Scientist: The target is a glycosyltransferase family 2 protein from Phocaeicola coprocola.

Target sequence: MKLSIIVPMCNSEKYIRTCLDSLVKQDLCIDDYEIIIINYGSSDNSEEIVKEYMKQYPQILLYSQENGGQSKARNKGISLARGQYVCLVHSPYN

Starting nanobody, numbered sequentially: QVQLQESGGGLVQAGGSLRLSCAASGSNIRNYYVGWYRQAPGKQREFVAISDGRSADYAGSVKGRFTISRDNAKNTVYLQMNSLEPEDTAVYYCNVRRPGGSYWGQGTQVTVSA

In silico complex, binder last:
């Protein structure tokens, strides 16, 4: 596992699809990277959109927790990461 | 580490049935996403079925013919394949997704003859 991409997510239905589209186009084999989505208390369609992507992209992992803030979700994603390198993703619209 | 071993593949005539098994070790599969994917020669690996233990979803091409299930006591995932067609010919891979990992088996060959 070379790369872990951490994506904290809360109420991101307007951008999560665009975000995931860019992340699944990595120039790496699917066994060499992981996309760790930390859903922290979404009440919109964010989680359903991620589950749709999980069908086609088995490198996408979903973990749901209560809303304890973005920093707590980021730290949870880091604790789950198995990659030699870790990349943190911020919403371009948040 | 989760280790997965598929079995139950083989040669079958069109219209026939097969049941694939995926035995997991190193962690239980309870409450995790489990799935089946397949890869035909010269094609990309494609989605077949996924389940979280409460509900399941299927690729349109297999819906109504294939059923994913699991036996938590045996730590095993199944794919029941009915009404098989030549287009179903592929290597079938089991996948388990849990926090901290996505795990694959080595695959089992399914060949459907006309």

Colleague: All structures and outcomes here come from computed predictions of the interface, with no affinities measured.

Scientist: What does R30K do in the nanobody's CDR1?

Colleague: It is predicted to leave binding about the same. Neither arginine nor lysine keeps a steady contact with the target, and the positive charge is preserved. The starting design remains the running best.

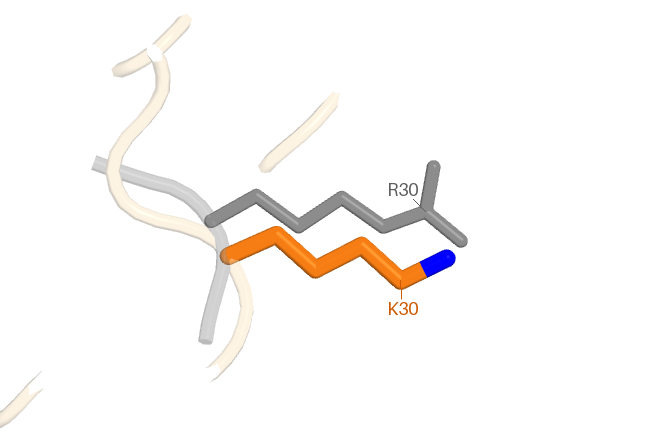
R30K, with no target residue near enough to draw; close-ups show old side chains in gray, new ones in orange and target residues in blue. Here and below, any dashes link polar atoms that lie close in one sampled model; the description keeps to bonds found in a majority of the models.

Scientist: And D57K, in CDR2?

Colleague: That is expected to hurt badly. The aspartate rests against the target's helical K55 and forms a salt bridge with it. Lysine would put like charges together, which may explain why the variant has no reliable placement on the target.

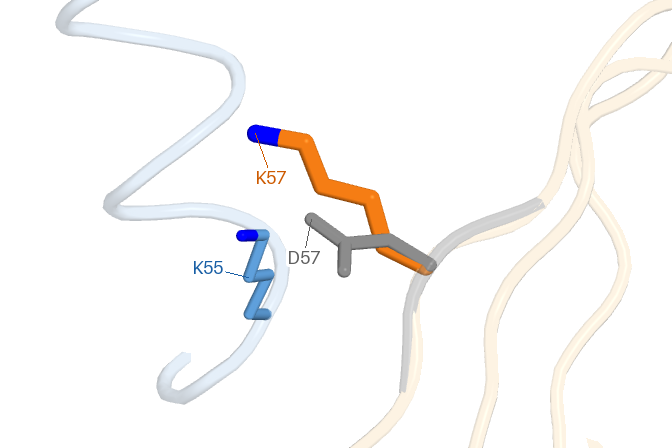
D57K overlaid on the earlier pose, with target K55.

Scientist: How about R97E with G101R, both in CDR3?

Colleague: Binding is predicted to weaken sharply. R97 hydrogen-bonds to the backbone of target M54 and Y57 and lies against M54, P58 and L61, while G101 only grazes the target. The variant's binding mode is uncertain. Glutamate cannot donate those hydrogen bonds, though either mutation could contribute.

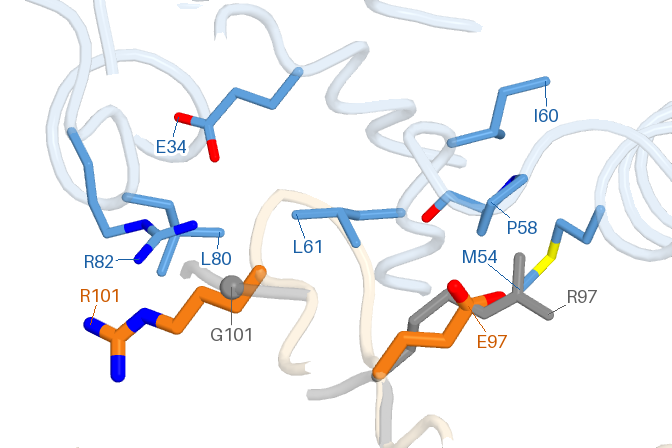
R97E and G101R overlaid on the earlier pose, with target residues including M54, P58, L61 and R82.

Scientist: What about P99A and G100S, in the same loop?

Colleague: The pair is expected to help, and becomes the running best. Alanine keeps proline's contact with target Y63. Position 100 loses its backbone hydrogen bond to target R82, but nanobody R97 gains one to the backbone of P58. The loop may settle better, though neither mutation can be credited alone.

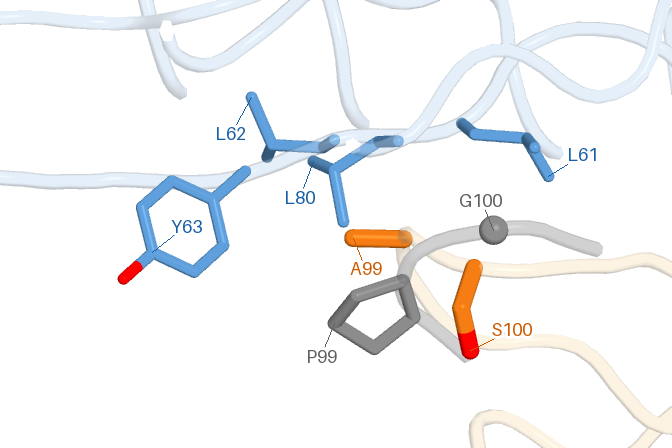
P99A and G100S, with target L61, L62, Y63 and L80.

Scientist: What happens if S102N is added?

Colleague: It is predicted to strengthen binding, so it joins the running best. Like serine, this CDR3 asparagine hydrogen-bonds to the backbone of target P58, but it also reaches L61 on a strand. The slightly larger side chain seems to add packing while keeping the polar contact.

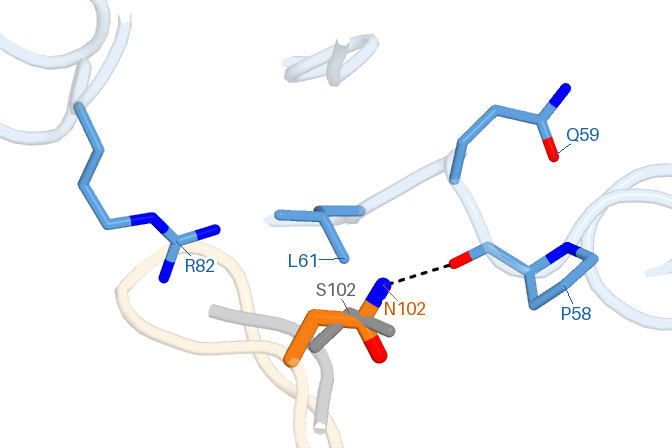
S102N, with target P58, Q59, L61 and R82.

Scientist: Suppose D52Y in CDR2 is paired with A99P.

Colleague: That is expected to hurt a great deal. D52 has a salt bridge with target K51, which tyrosine hardly reaches. Proline keeps the contact with target Y63 and adds L80, so the lost charge pair is a plausible cause, although a stiffer loop could also matter.

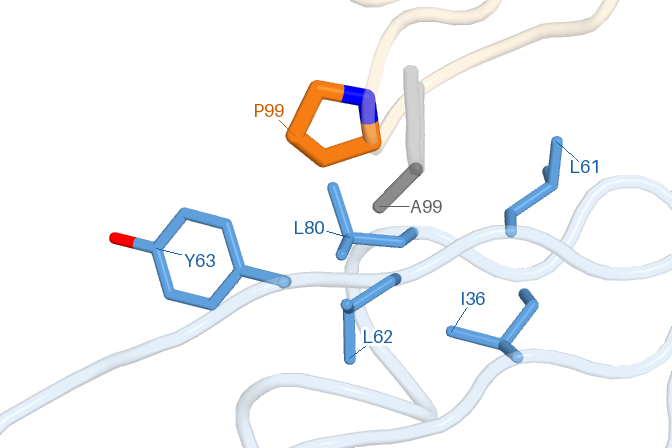
A99P, with target residues including L61, Y63 and L80.

Scientist: And D52Y with G101E?

Colleague: This variant is predicted to weaken binding. The salt bridge to target K51 disappears again, and the glutamate only brushes target L61. Framework Y37 also loses its hydrogen bond to the backbone of target M54. New contacts, including a salt bridge from nanobody R45 to target D31, apparently don't compensate.

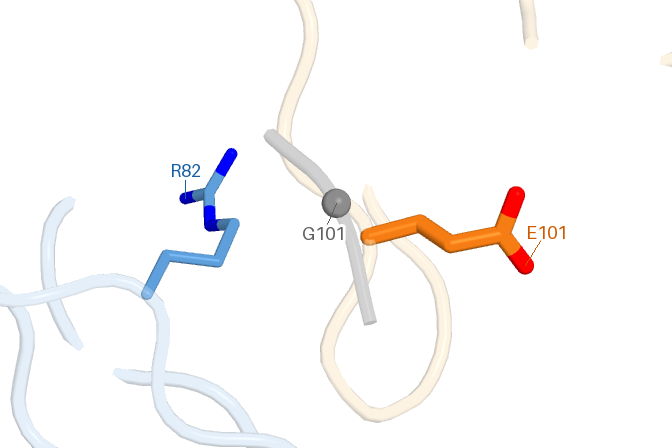
G101E, with target R82.

Scientist: What comes of Y33I in CDR1 together with R97K?

Colleague: They are expected to hurt considerably. Isoleucine loses most of tyrosine's contact with target M54. Lysine keeps the backbone hydrogen bonds to M54 and P58, even adding I60, but of arginine's packing partners it retains only L61. Both mutations uncover M54, suggesting that packing there matters alongside hydrogen bonding.

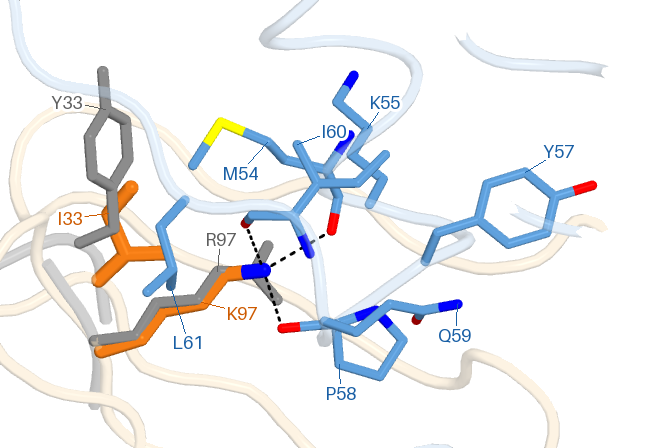
R97K and Y33I, with target residues including M54, P58, I60 and L61.

Scientist: How does Y33R fare with G101A?

Colleague: Binding is predicted to weaken greatly, and the complex can't be modelled with confidence. A charged side chain replaces the ring against target M54, close to the positive K51, which could be unfavorable. The lost glycine at 101 may share the blame.

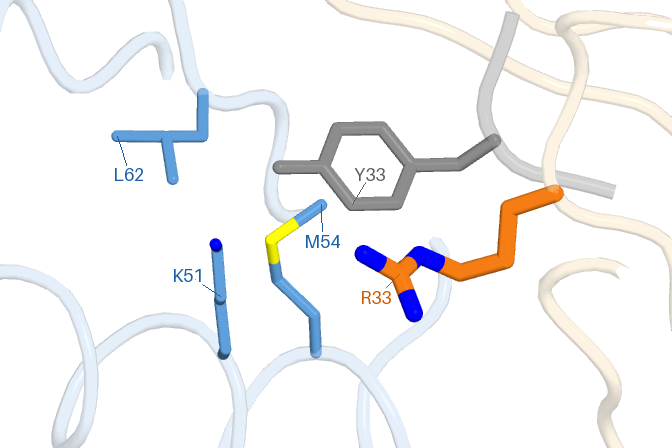
Y33R, with target K51, M54 and L62.

Scientist: What about I50M in CDR2, plus N102W?

Colleague: Expect that to hurt badly. Methionine meets target K55 more fully than isoleucine does, and tryptophan touches target M1, D31 and L61. However, asparagine's hydrogen bond to the P58 backbone is gone, and the extra bulk may be a poor substitute.

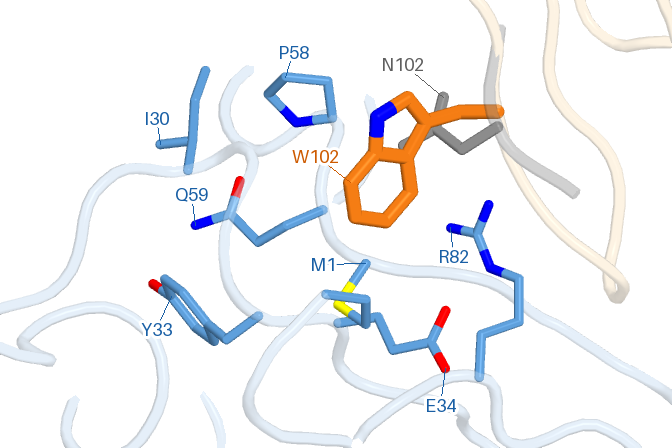
N102W, with target residues including M1, P58, Q59 and R82.

Scientist: And Y33W with S100T?

Colleague: Together they are predicted to weaken binding. Tryptophan keeps the contact with target M54 and adds K51. Threonine retains the backbone hydrogen bond to target R82 that S100 makes in the current running best. Nanobody F47 and I50 gain packing too, so the contacts don't explain this result.

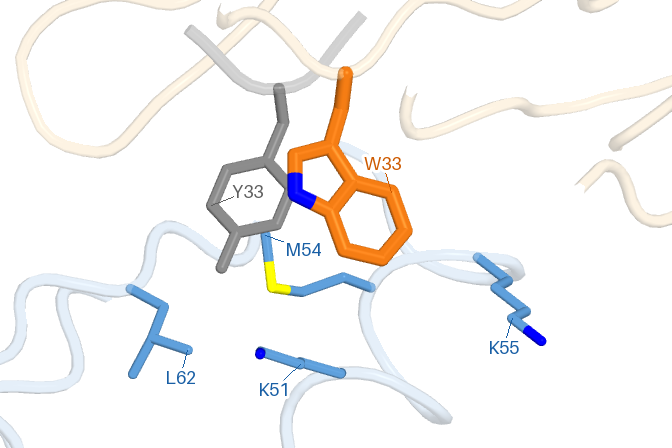
Y33W, with target K51, M54, K55 and L62.

Scientist: What if D57Y accompanies A99P?

Colleague: That is expected to hurt severely, leaving no dependable model of the complex. Tyrosine cannot replace aspartate's salt bridge to target K55. The result agrees with D57K in suggesting a need for negative charge, though the proline's share can't be separated.

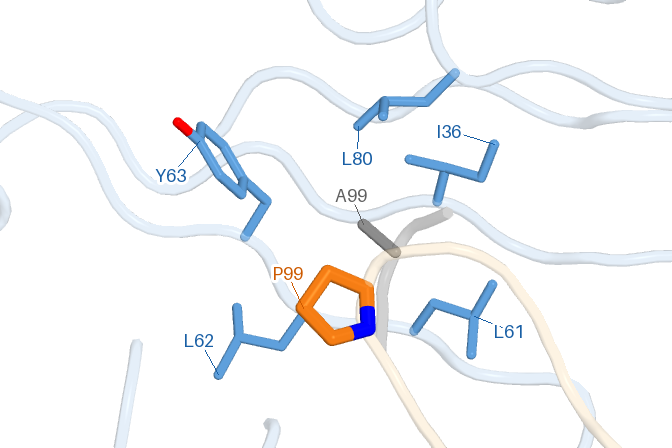
A99P, with target residues including L61, Y63 and L80.

Scientist: What does R97L do alone?

Colleague: It is predicted to weaken binding drastically, and the nanobody's placement becomes uncertain. Leucine is hydrophobic like target M54, P58 and L61, but its side chain offers no hydrogen bonds to their backbone. With the glutamate and lysine variants, this suggests the site wants both arginine's donors and its broad packing surface.

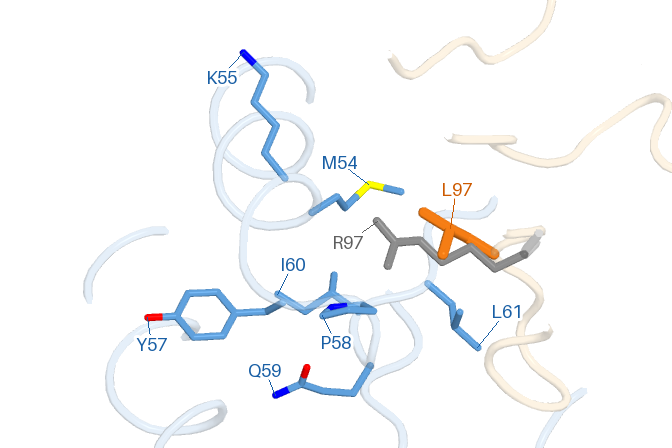
R97L, with target residues including M54, P58, I60 and L61.

Scientist: And G101S by itself?

Colleague: It is expected to hurt. Glycine only skims target R82, and serine skims R82 and L61, so contacts offer little explanation. Perhaps CDR3 needs a backbone shape that glycine adopts most easily, which would fit the other variants at 101.

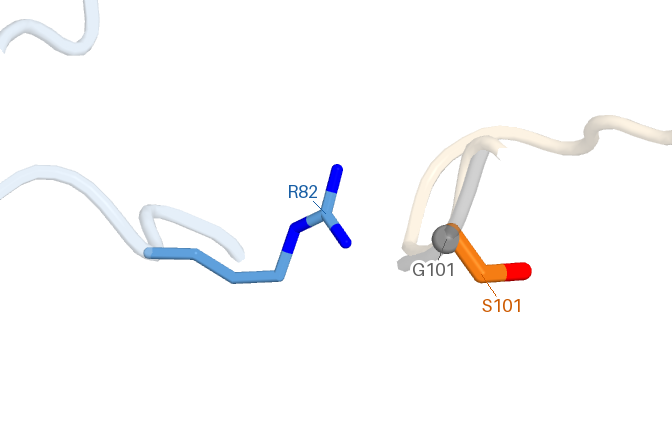
G101S, with target R82.

Scientist: How about I50G?

Colleague: The prediction is that it weakens binding. Isoleucine lightly touches target M54 and K55, whereas glycine keeps only a faint contact with K55. The side chain may fill space at the interface or support its nanobody neighbors.

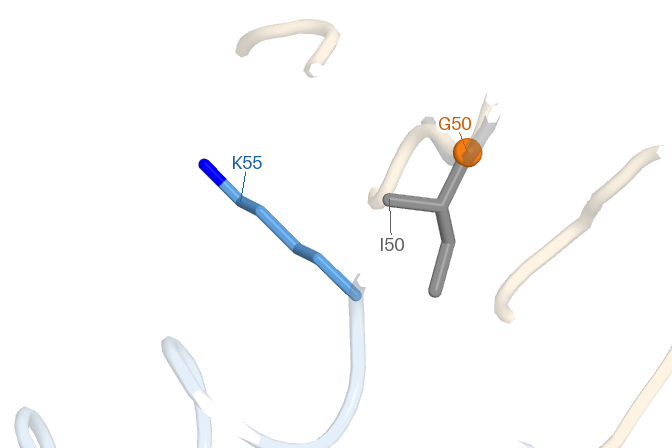
I50G, with the old binder overlaid on the new pose and target K55 drawn.

Scientist: What follows from A99S with S100G?

Colleague: This pair is expected to hurt. Serine still sits against target Y63, while glycine gives up the backbone hydrogen bond to R82. That loss could matter, or a hydroxyl may suit the surface around Y63 less well than alanine's methyl.

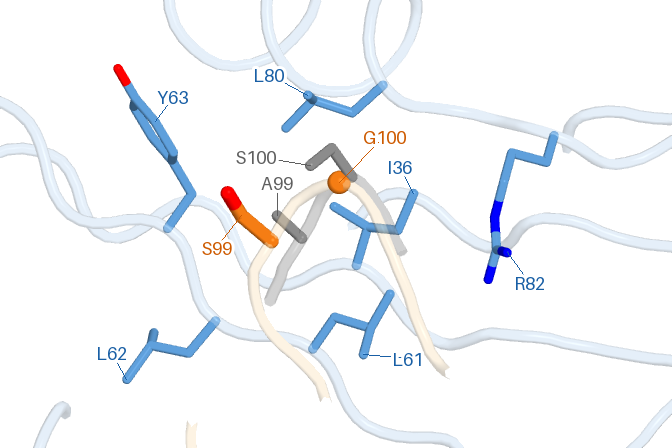
A99S and S100G, with target residues including Y63, L80 and R82.

Scientist: And S100G with N31D, in CDR1?

Colleague: That combination is predicted to strengthen binding and becomes the running best. Neither residue at nanobody position 31 touches the target steadily. Position 100 again loses its hydrogen bond to target R82, and A99 moves off Y63 to rest on L80. The contacts don't explain the gain, though the added negative charge might complement the target's lysines from a distance. That hydrogen bond appears dispensable, which casts more suspicion on A99S in the previous variant.

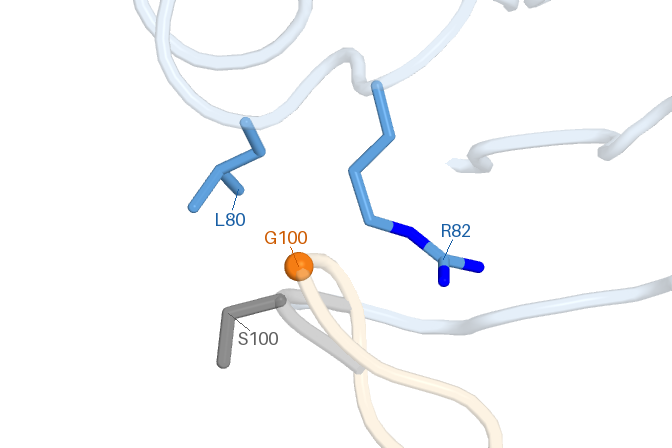
S100G, with target L80 and R82.

Scientist: Which design comes out best overall?

Colleague: That last variant, which is predicted to bind far better than the start, with a confidently modelled interface. It carries N31D, P99A and S102N, with position 100 back to glycine.

Final sequence: QVQLQESGGGLVQAGGSLRLSCAASGSNIRDYYVGWYRQAPGKQREFVAISDGRSADYAGSVKGRFTISRDNAKNTVYLQMNSLEPEDTAVYYCNVRRAGGNYWGQGTQVTVSA

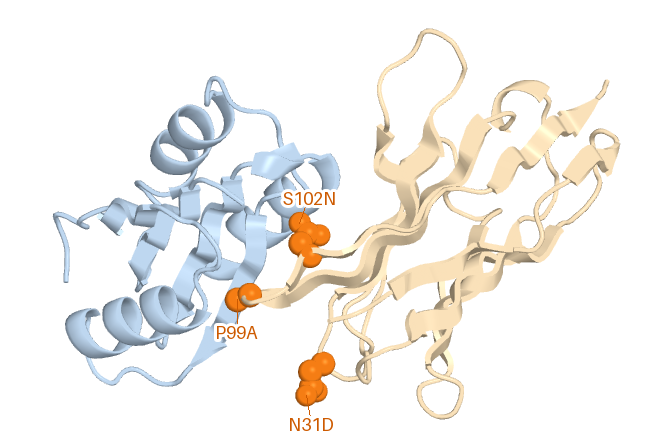
The final complex, with the target pale blue, the nanobody pale orange and side chains that differ from the start as orange spheres.

Scientist: So what does this target want from a binder?

Colleague: The predictions favor a grip on the target's helix at K51, M54 and K55 and the stretch from P58 to L61. On the nanobody, they favor arginine at 97 and asparagine at 102, each combining packing with hydrogen bonds to the target's backbone. They favor aspartate at 57 opposite K55 and, less certainly, at 52 near K51. Tyrosine at 33 covers M54, isoleucine suits 50, and CDR3 does best with small residues, alanine at 99 and glycine at 101.

Framework Y37 hydrogen-bonds to the backbone of M54 and K55, F47 rests on K55 and W104 on P58, though none of the three is varied. The predictions argue against replacing R97 or G101, removing the acids that face the lysines, or adding bulky aromatics at the cost of a salt bridge or hydrogen bond.